The binder is a nanobody, and its target is a bacterial ASCH domain-containing protein.

Target sequence: MIALSIRQPWAWLILNAGKDIENRDWKTPYRGPCLIHASKSATKQDYQDAIDFINCRLDHPIIEVPPIDQFDRGGIVGMVDIVGCTDTSDSPWFVGDYGFVLRNPKPLPFTPYKGRLGFFNVPEIKP

Starting nanobody: QVQLQESGGGLVQAGGSLRLSCAASGRTFRIYLMGWFRQAPGKEREFVAAIDLRDGSTNYADSVKGRFTISRDNAKNTVYLQMNSLKPEDTAVYYCAAPGMKSSSGVKFYWGQGTQVTVSS

The two are predicted to dock like this:
């Protein structure tokens, strides 16, 4: 199955908090199921930027993001359907040049897996 | 890239008012949200106010509600923070901020250099 690597806590926000846009500086024609791979790297700054974004965008305390040390990293954490790719959106989550439009988030049991840049294939997990 | 420039800071007596401005330049056509944060000496940076540039909706920290007002001028790519009924605890460096895309994934904030606000009793 096709996968995309996403840094925490942004992968968690997709699966648990209704984040319906994945921001990228490249566009894709791909439509269909996509595994969410949580990147191995995570920094305190990445976490703080997400908290600052939520405070700017959404009323506190609508979203309770777990502490930085409670996220799975370096593996598959869930899946979504990619249903679009847009360069304009009213979604509060859209900030990139392009946004992949996400639907049907589904958490999966954590499976350690090496990530790659862009879309990559995880043949061990079938559609 | 986006660049942010604050202005309007200074020294004011308690109960007074100041108006901060933040002008955005560069790749501003994709900025949908701008806001203000502040950092007092020895404290962590904290959220103050934000405005959605698309629909004008606002969000405020509890400590400034009713005293501060954020507004926008989209034609100038500028947001304003009107600060009324200032208190000594409002003394801080005020930073303009706008979220943008991080190159590999996620959100990264663009930050201005900051403007000092000092409220004397």
């Amino acid at each position: 199955m096709i996968a995309l690597s996403i840094r925490q806590p942004w992968a968690w926000l997709i699966l648990n908090a209704g984040k319906d846009i994945e921001n990228r500086d490249w566009k894709t024609p791909y439509r269909g199921p996509c595994l969410i791979h949580a990147s191995k790297s995570a920094t305190k700054q990445d976490y703080q930027d997400a908290i600052d974004f939520i405070n700017c965008r959404l009323d506190h305390p609508i979203i309770e993001v777990p502490p930085i040390d409670q996220f799975d990293r370096g593996g598959i954490v869930g899946m979504v359907d990619i249903v679009g790719c847009t360069d304009t959106s009213d979604s509060p989550w859209f900030v990139g040049d392009y946004g992949f439009v996400l639907r049907n988030p589904k958490p999966l049991p954590f499976t350690p897996y090496k990530g790659r840049l862009g879309f990559f294939n995880v043949p061990e997990i079938k559609p | 890239q986006v660049q942010l420039q604050e202005s309007g800071g200074g020294l004011v007596q308690a109960g007074g008012s100041l108006r901060l401005s933040c002008a955005a330049s560069g790749r501003t056509f994709r900025i949908y949200l701008m806001g203000w944060f502040r950092q007092a000496p020895g404290k962590e940076r904290e959220f103050v106010a934000a405005i959605d540039l698309r629909d004008g909706s606002t969000n405020y920290a509890d400590s400034v509600k009713g005293r501060f007002t954020i507004s926008r001028d989209n034609a100038k790519n500028t947001v304003y923070l009107q600060m009324n009924s200032l208190k000594p605890e409002d003394t801080a460096v005020y930073y303009c901020a706008a979220p943008g895309m991080k190159s590999s994934s996620g959100v990264k904030f663009y930050w201005g250099q900051g403007t000092q606000v000092t409220v004397s009793s």

All structures, and all judgments of whether binding rises, falls or holds, are computed rather than measured. Numbering is sequential along each chain, not an antibody scheme.

The nanobody's Phe37, Phe47 and Phe109 gather around the target's helical Cys56. In CDR3, Val107 meets target Trp10 and Phe53, while Met101 lies along target residues 23 to 25. In CDR1, Arg30 forms a salt bridge with target Asp97. Each trial mutates the reference, meaning the best nanobody so far.

## Trial 1

Problem: Explain what Leu33Val, Val107Ile and Phe109Pro do to binding.

Solution: They greatly impair predicted binding. Ile107 adds target Val95, but Val33 loses target Arg57, and Pro109 keeps only Asp49, giving up the target's Asp52, Phe53 and Cys56. Losing the aromatic ring is a plausible cause.

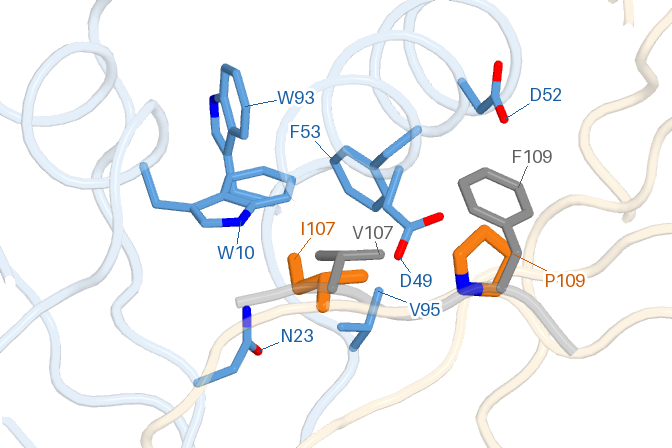
Val107Ile and Phe109Pro near target Trp10, Asp49 and Phe53, with old side chains gray, new ones orange and target residues blue. Throughout, dashed lines are the polar contacts of just the one model drawn; the discussion ignores those that don't recur across predictions.

## Trial 2

Problem: What is the net effect of Arg27Ser and Gly106Ala?

Solution: Essentially none is predicted, and the reference stays. Arg27 only grazes target Asp97, so serine has little to lose. Position 106 trades a faint touch on target Trp10 for one on Arg7.

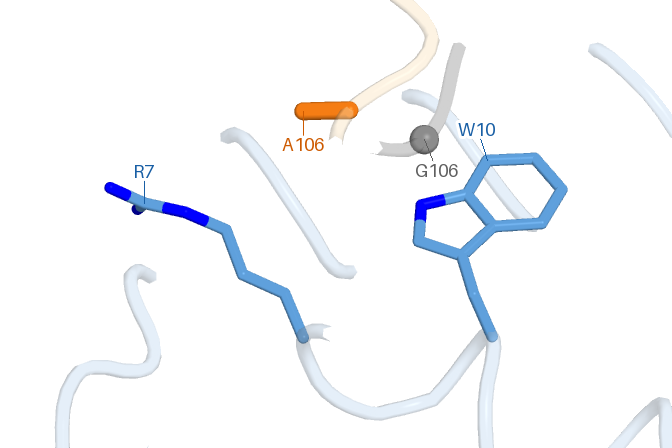
Gly106Ala beside target Arg7 and Trp10.

## Trial 3

Problem: Is the Leu33Tyr, Asn59Thr variant worse at binding than the reference?

Solution: Yes, it is predicted to be worse. Tyr33 hydrogen-bonds to target Arg57 and reaches Val95, but leaves Cys56. In CDR2, the shorter Thr59 loses asparagine's hydrogen bonds to the backbone of target Asn55 and Leu58, which may outweigh those gains.

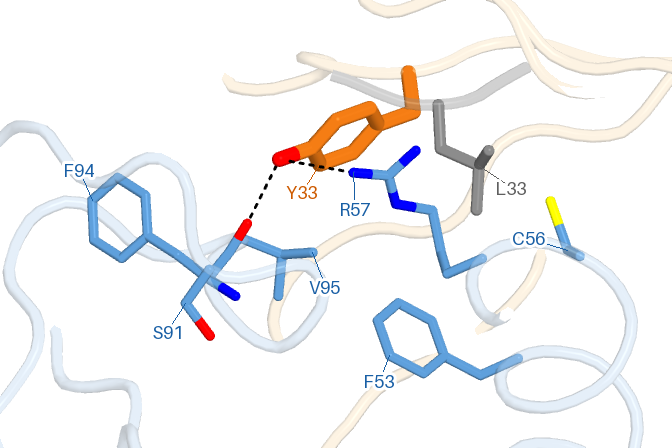
Leu33Tyr near target Cys56, Arg57 and Val95.

## Trial 4

Problem: Do Val107Ile and Lys108Ser cost us anything in binding?

Solution: No, predicted binding improves, and this becomes the reference. Ile107 keeps target Trp10 and Phe53 and adds Val95, its extra carbon probably filling that hydrophobic patch better. Position 108 only brushes target Asp49 either way, though its share of the gain is unknown.

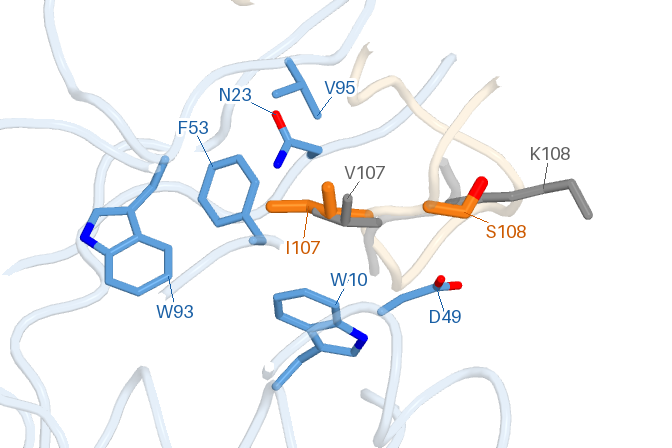
Val107Ile and Lys108Ser near target Trp10, Asp49, Phe53 and Val95.

## Trial 5

Problem: Explain what Lys102Gly and Gly106Ala do to binding.

Solution: They leave predicted binding about unchanged and are not kept. Neither lysine nor glycine at 102 holds a steady contact. Ala106 rests its methyl group on target Trp10, without evident benefit.

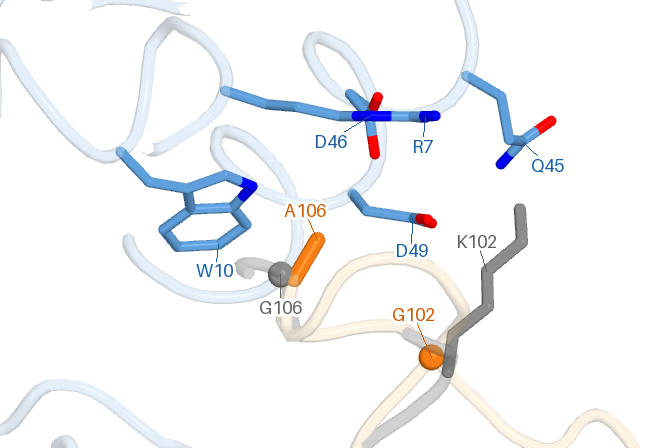
Gly106Ala and Lys102Gly near target Trp10 and Asp46.

## Trial 6

Problem: What is the net effect of Met101Asp, Ser108Tyr and Phe109Ile?

Solution: A large predicted loss. The variant cannot be placed reliably on the target, so its contacts are unknown. Aspartate might be repelled by target Asp25, which Met101 lies against, and isoleucine lacks Phe109's flat ring.

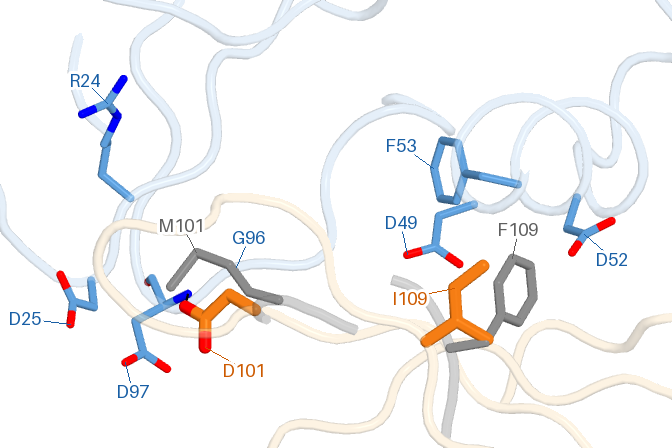
Met101Asp and Phe109Ile near target Asp25, Asp52 and Phe53.

## Trial 7

Problem: Is the Ser57Asn, Ile107Phe variant worse at binding than the reference?

Solution: Yes, far worse in the prediction. Asn57 loses only a faint touch on target Leu58. Phe107 keeps isoleucine's partners and adds target Asn23, while Met101 slips off target Asp25. The ring may be too bulky, but the contacts do not explain so large a drop.

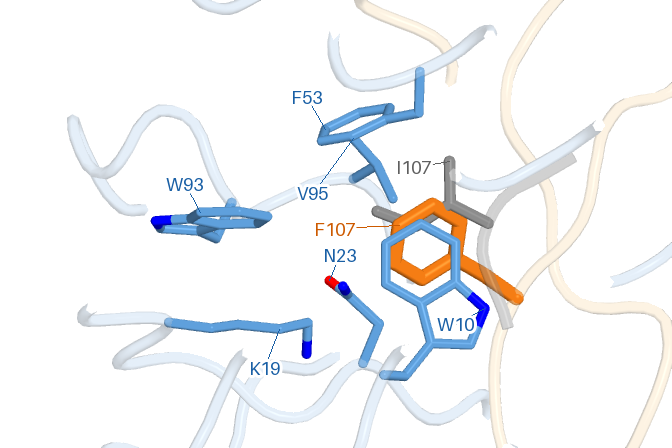
Ile107Phe near target Trp10, Asn23, Phe53 and Val95.

## Trial 8

Problem: Do Leu33Val and Ser104Gly cost us anything in binding?

Solution: No, binding is predicted to gain, and both enter the reference. Val33 keeps target Leu58 but leaves Cys56. Where serine hardly engages, Gly104 forms a backbone-to-backbone hydrogen bond with target Asp25, and neighboring Ser105 settles on target Arg24. Glycine's flexibility may let CDR3 approach more closely.

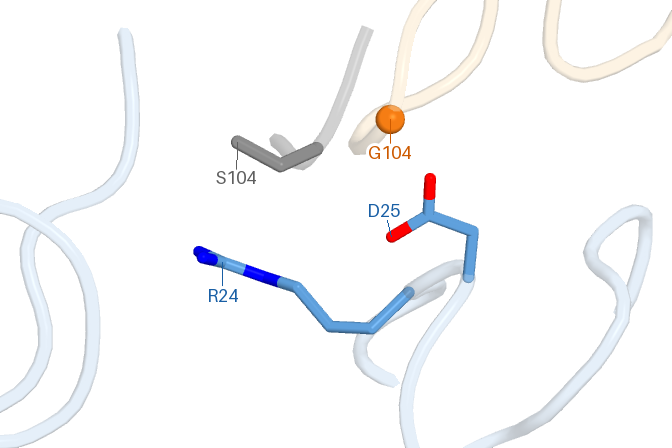
Ser104Gly beside target Arg24 and Asp25.

## Trial 9

Problem: Explain what Tyr32Met and Arg54Gln do to binding.

Solution: They impair predicted binding. Met32 abandons tyrosine's contact with target Phe94, and Gln54 loses a marginal one with target Ser89. The lost pairing of aromatic rings seems the likelier cause.

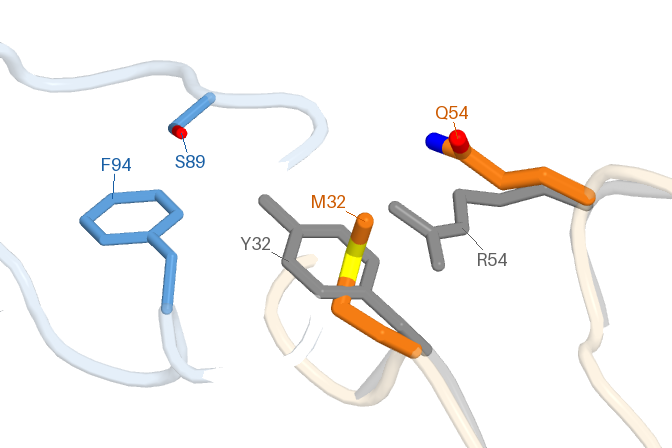
Tyr32Met and Arg54Gln near target Ser89 and Phe94.

## Trial 10

Problem: What is the net effect of Arg30Lys and Gly104Leu?

Solution: A net loss is predicted. Lys30 still bonds to the backbone of target Asp87 but loses Asp97, salt bridge included, so positive charge alone seems unable to replace arginine's forked tip. Leu104 also forfeits the backbone bond to target Asp25.

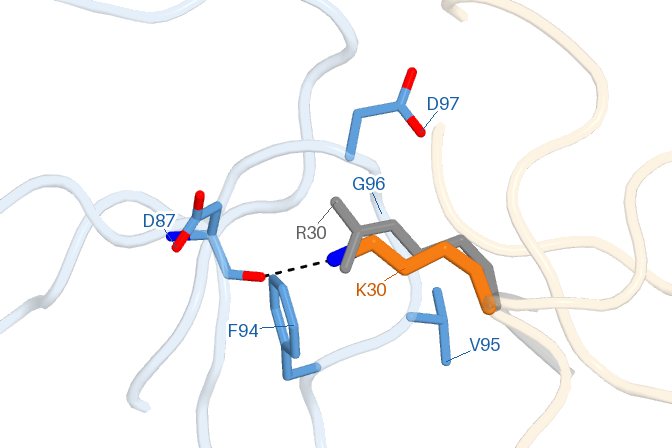
Arg30Lys near target Asp87 and Asp97.

## Trial 11

Problem: Is the Arg30Lys, Phe109Tyr variant worse at binding than the reference?

Solution: Yes, it is predicted to be much worse. Lys30 again lacks the salt bridge. Tyr109 hydrogen-bonds to the backbone of target Asp52 and Phe53 but loses Cys56, suggesting that a hydroxyl fits poorly against this helix.

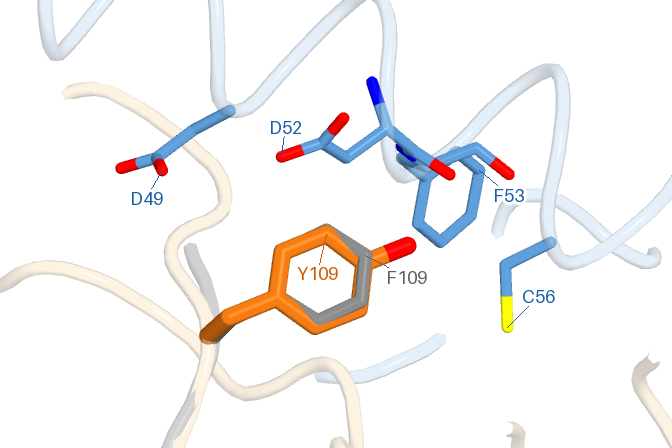
Phe109Tyr near target Asp52, Phe53 and Cys56.

## Trial 12

Problem: Do Val33Tyr and Phe109Asn cost us anything in binding?

Solution: Yes, much predicted binding is lost. Tyr33 leaves target Leu58 and only skims Arg57 and Pro92. Small, polar Asn109 scarcely reaches target Asp52, probably leaving exposed the helix face that phenylalanine covers.

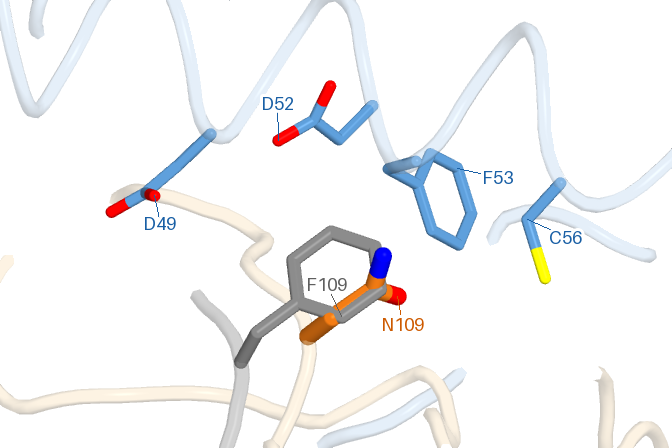
Phe109Asn near target Asp49, Asp52, Phe53 and Cys56.

## Trial 13

Problem: Explain what Asn59Thr and Gly104Asp do to binding.

Solution: They sharply impair predicted binding. Thr59 loses the amide's hydrogen bonds to target His60 and the backbone of Asn55 and Arg57. Asp104 loses the bond to target Asp25, whose like charge may repel it.

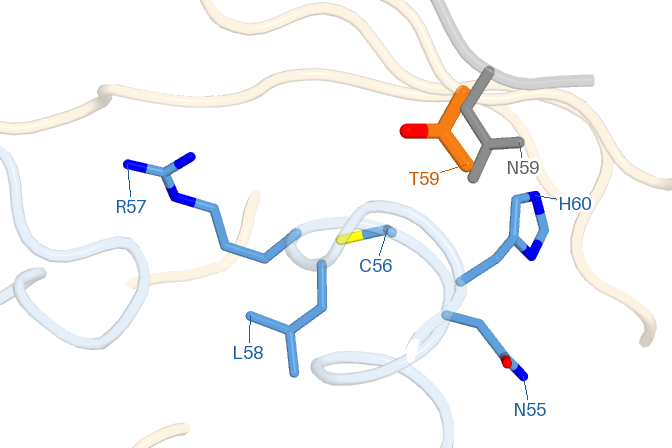
Asn59Thr near target Asn55, Arg57 and His60.

## Trial 14

Problem: What is the net effect of Tyr32Phe and Asn59Phe?

Solution: A large net loss in predicted binding. Phe32 retains only a weak touch on target Phe94. Phe59 rests against target Asp59, but its ring cannot supply asparagine's hydrogen bonds, a likely part of the cost.

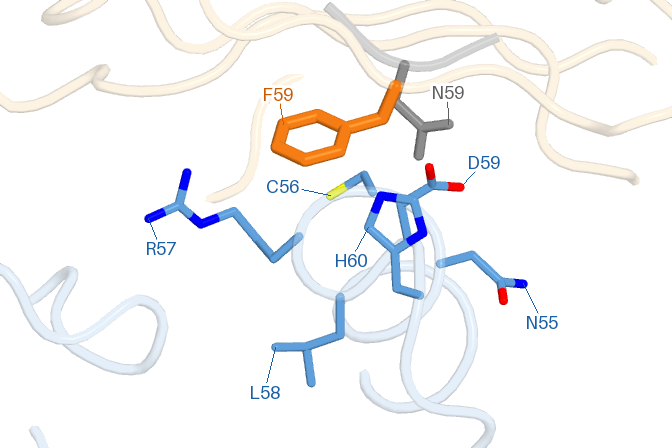
Asn59Phe near target Asn55, Asp59 and His60.

## Trial 15

Problem: Is the Ser57Glu, Ser108Arg variant worse at binding than the reference?

Solution: Yes, the prediction is far worse. Glu57, like serine, merely brushes target Leu58. Arg108 loses the hydrogen bond that Ser108 now makes to target Asp49 and forms no salt bridge despite its charge. These small changes leave the size of the loss unexplained.

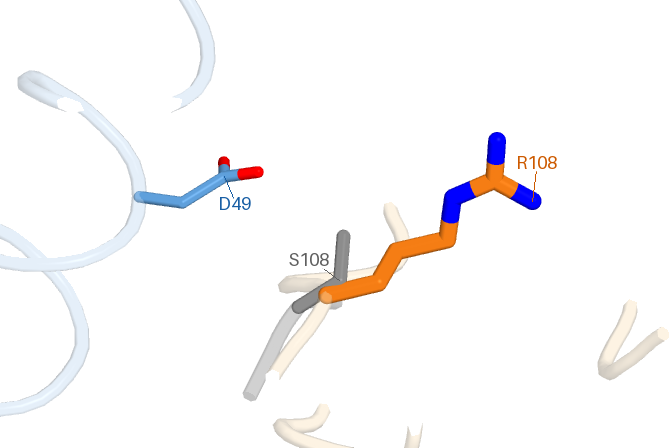
Ser108Arg beside target Asp49.

## Trial 16

Problem: Do Arg30Asn and Gly104Asp cost us anything in binding?

Solution: Yes, predicted binding falls. Short, neutral Asn30 loses the salt bridge to target Asp97 and the backbone bonds to Asp87 and Asp97. Asp104 again gives up target Asp25. Either could be responsible.

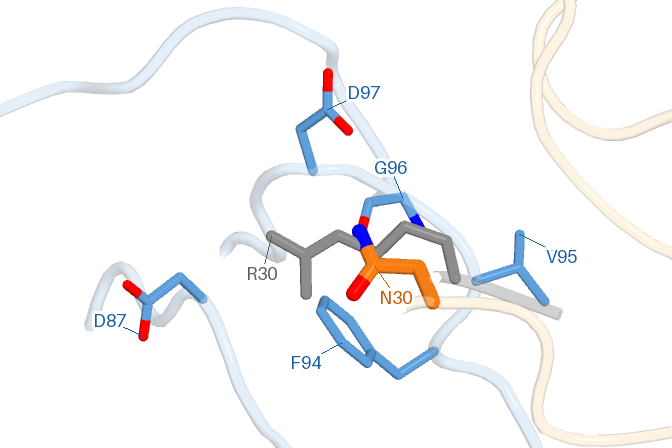
Arg30Asn near target Asp87 and Asp97.

## Trial 17

Problem: Explain what Gly100Tyr, Met101Leu and Ser105Tyr do to binding.

Solution: They enhance predicted binding, and all are kept. Tyr100, like glycine, only grazes target Val95, and Leu101 preserves methionine's contacts. Tyr105 leaves target Arg24 to lie against Arg7 and Asp46, hydrogen-bonding to the latter. Its ring and hydroxyl plausibly supply the gain, though it is not tested alone.

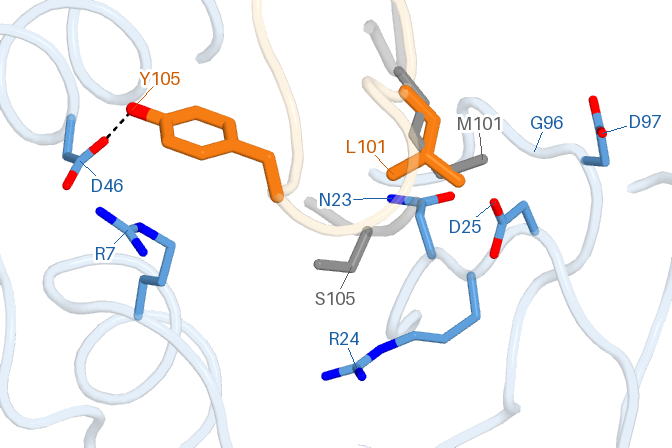
Met101Leu and Ser105Tyr near target Arg7, Arg24, Asp25 and Asp46.

## The final design

The best design carries Leu33Val, Gly100Tyr, Met101Leu, Ser104Gly, Ser105Tyr, Val107Ile and Lys108Ser. It is predicted to bind far better than the start, with a confidently modelled interface.

Final sequence: QVQLQESGGGLVQAGGSLRLSCAASGRTFRIYVMGWFRQAPGKEREFVAAIDLRDGSTNYADSVKGRFTISRDNAKNTVYLQMNSLKPEDTAVYYCAAPYLKSGYGISFYWGQGTQVTVSS

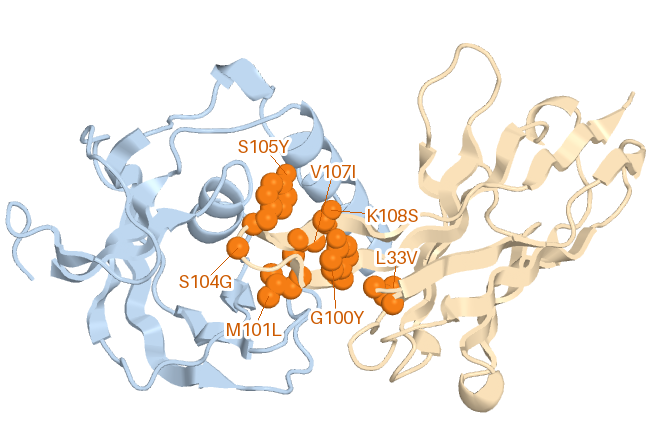
The final complex, with the target pale blue, the binder pale orange and side chains that differ from the start as orange spheres.

## What this target wants

Because mutations come in groups, individual preferences are inferences. The predictions favor a hydrophobic center: Phe109, flanked by Phe37 and Phe47, against the target helix bearing Phe53 and Cys56, and Ile107 against target Trp10, Phe53 and Val95. Leucine or methionine suits binder position 101, along target residues 23 to 25.

Around that center, they favor Arg30 for target Asp97, Tyr32 for target Phe94, and Asn59 for hydrogen bonds to the target backbone near Cys56. A compact Val33, flexible Gly104, small Ser108 and a Tyr105 reaching target Arg7 and Asp46 all accompany gains.

They disfavor every tested replacement of the binder's Phe109, Arg30, Tyr32 and Asn59, along with tyrosine at 33, phenylalanine at 107, leucine at 104 and aspartate at 101 or 104. Added contacts alone do not assure better predicted binding.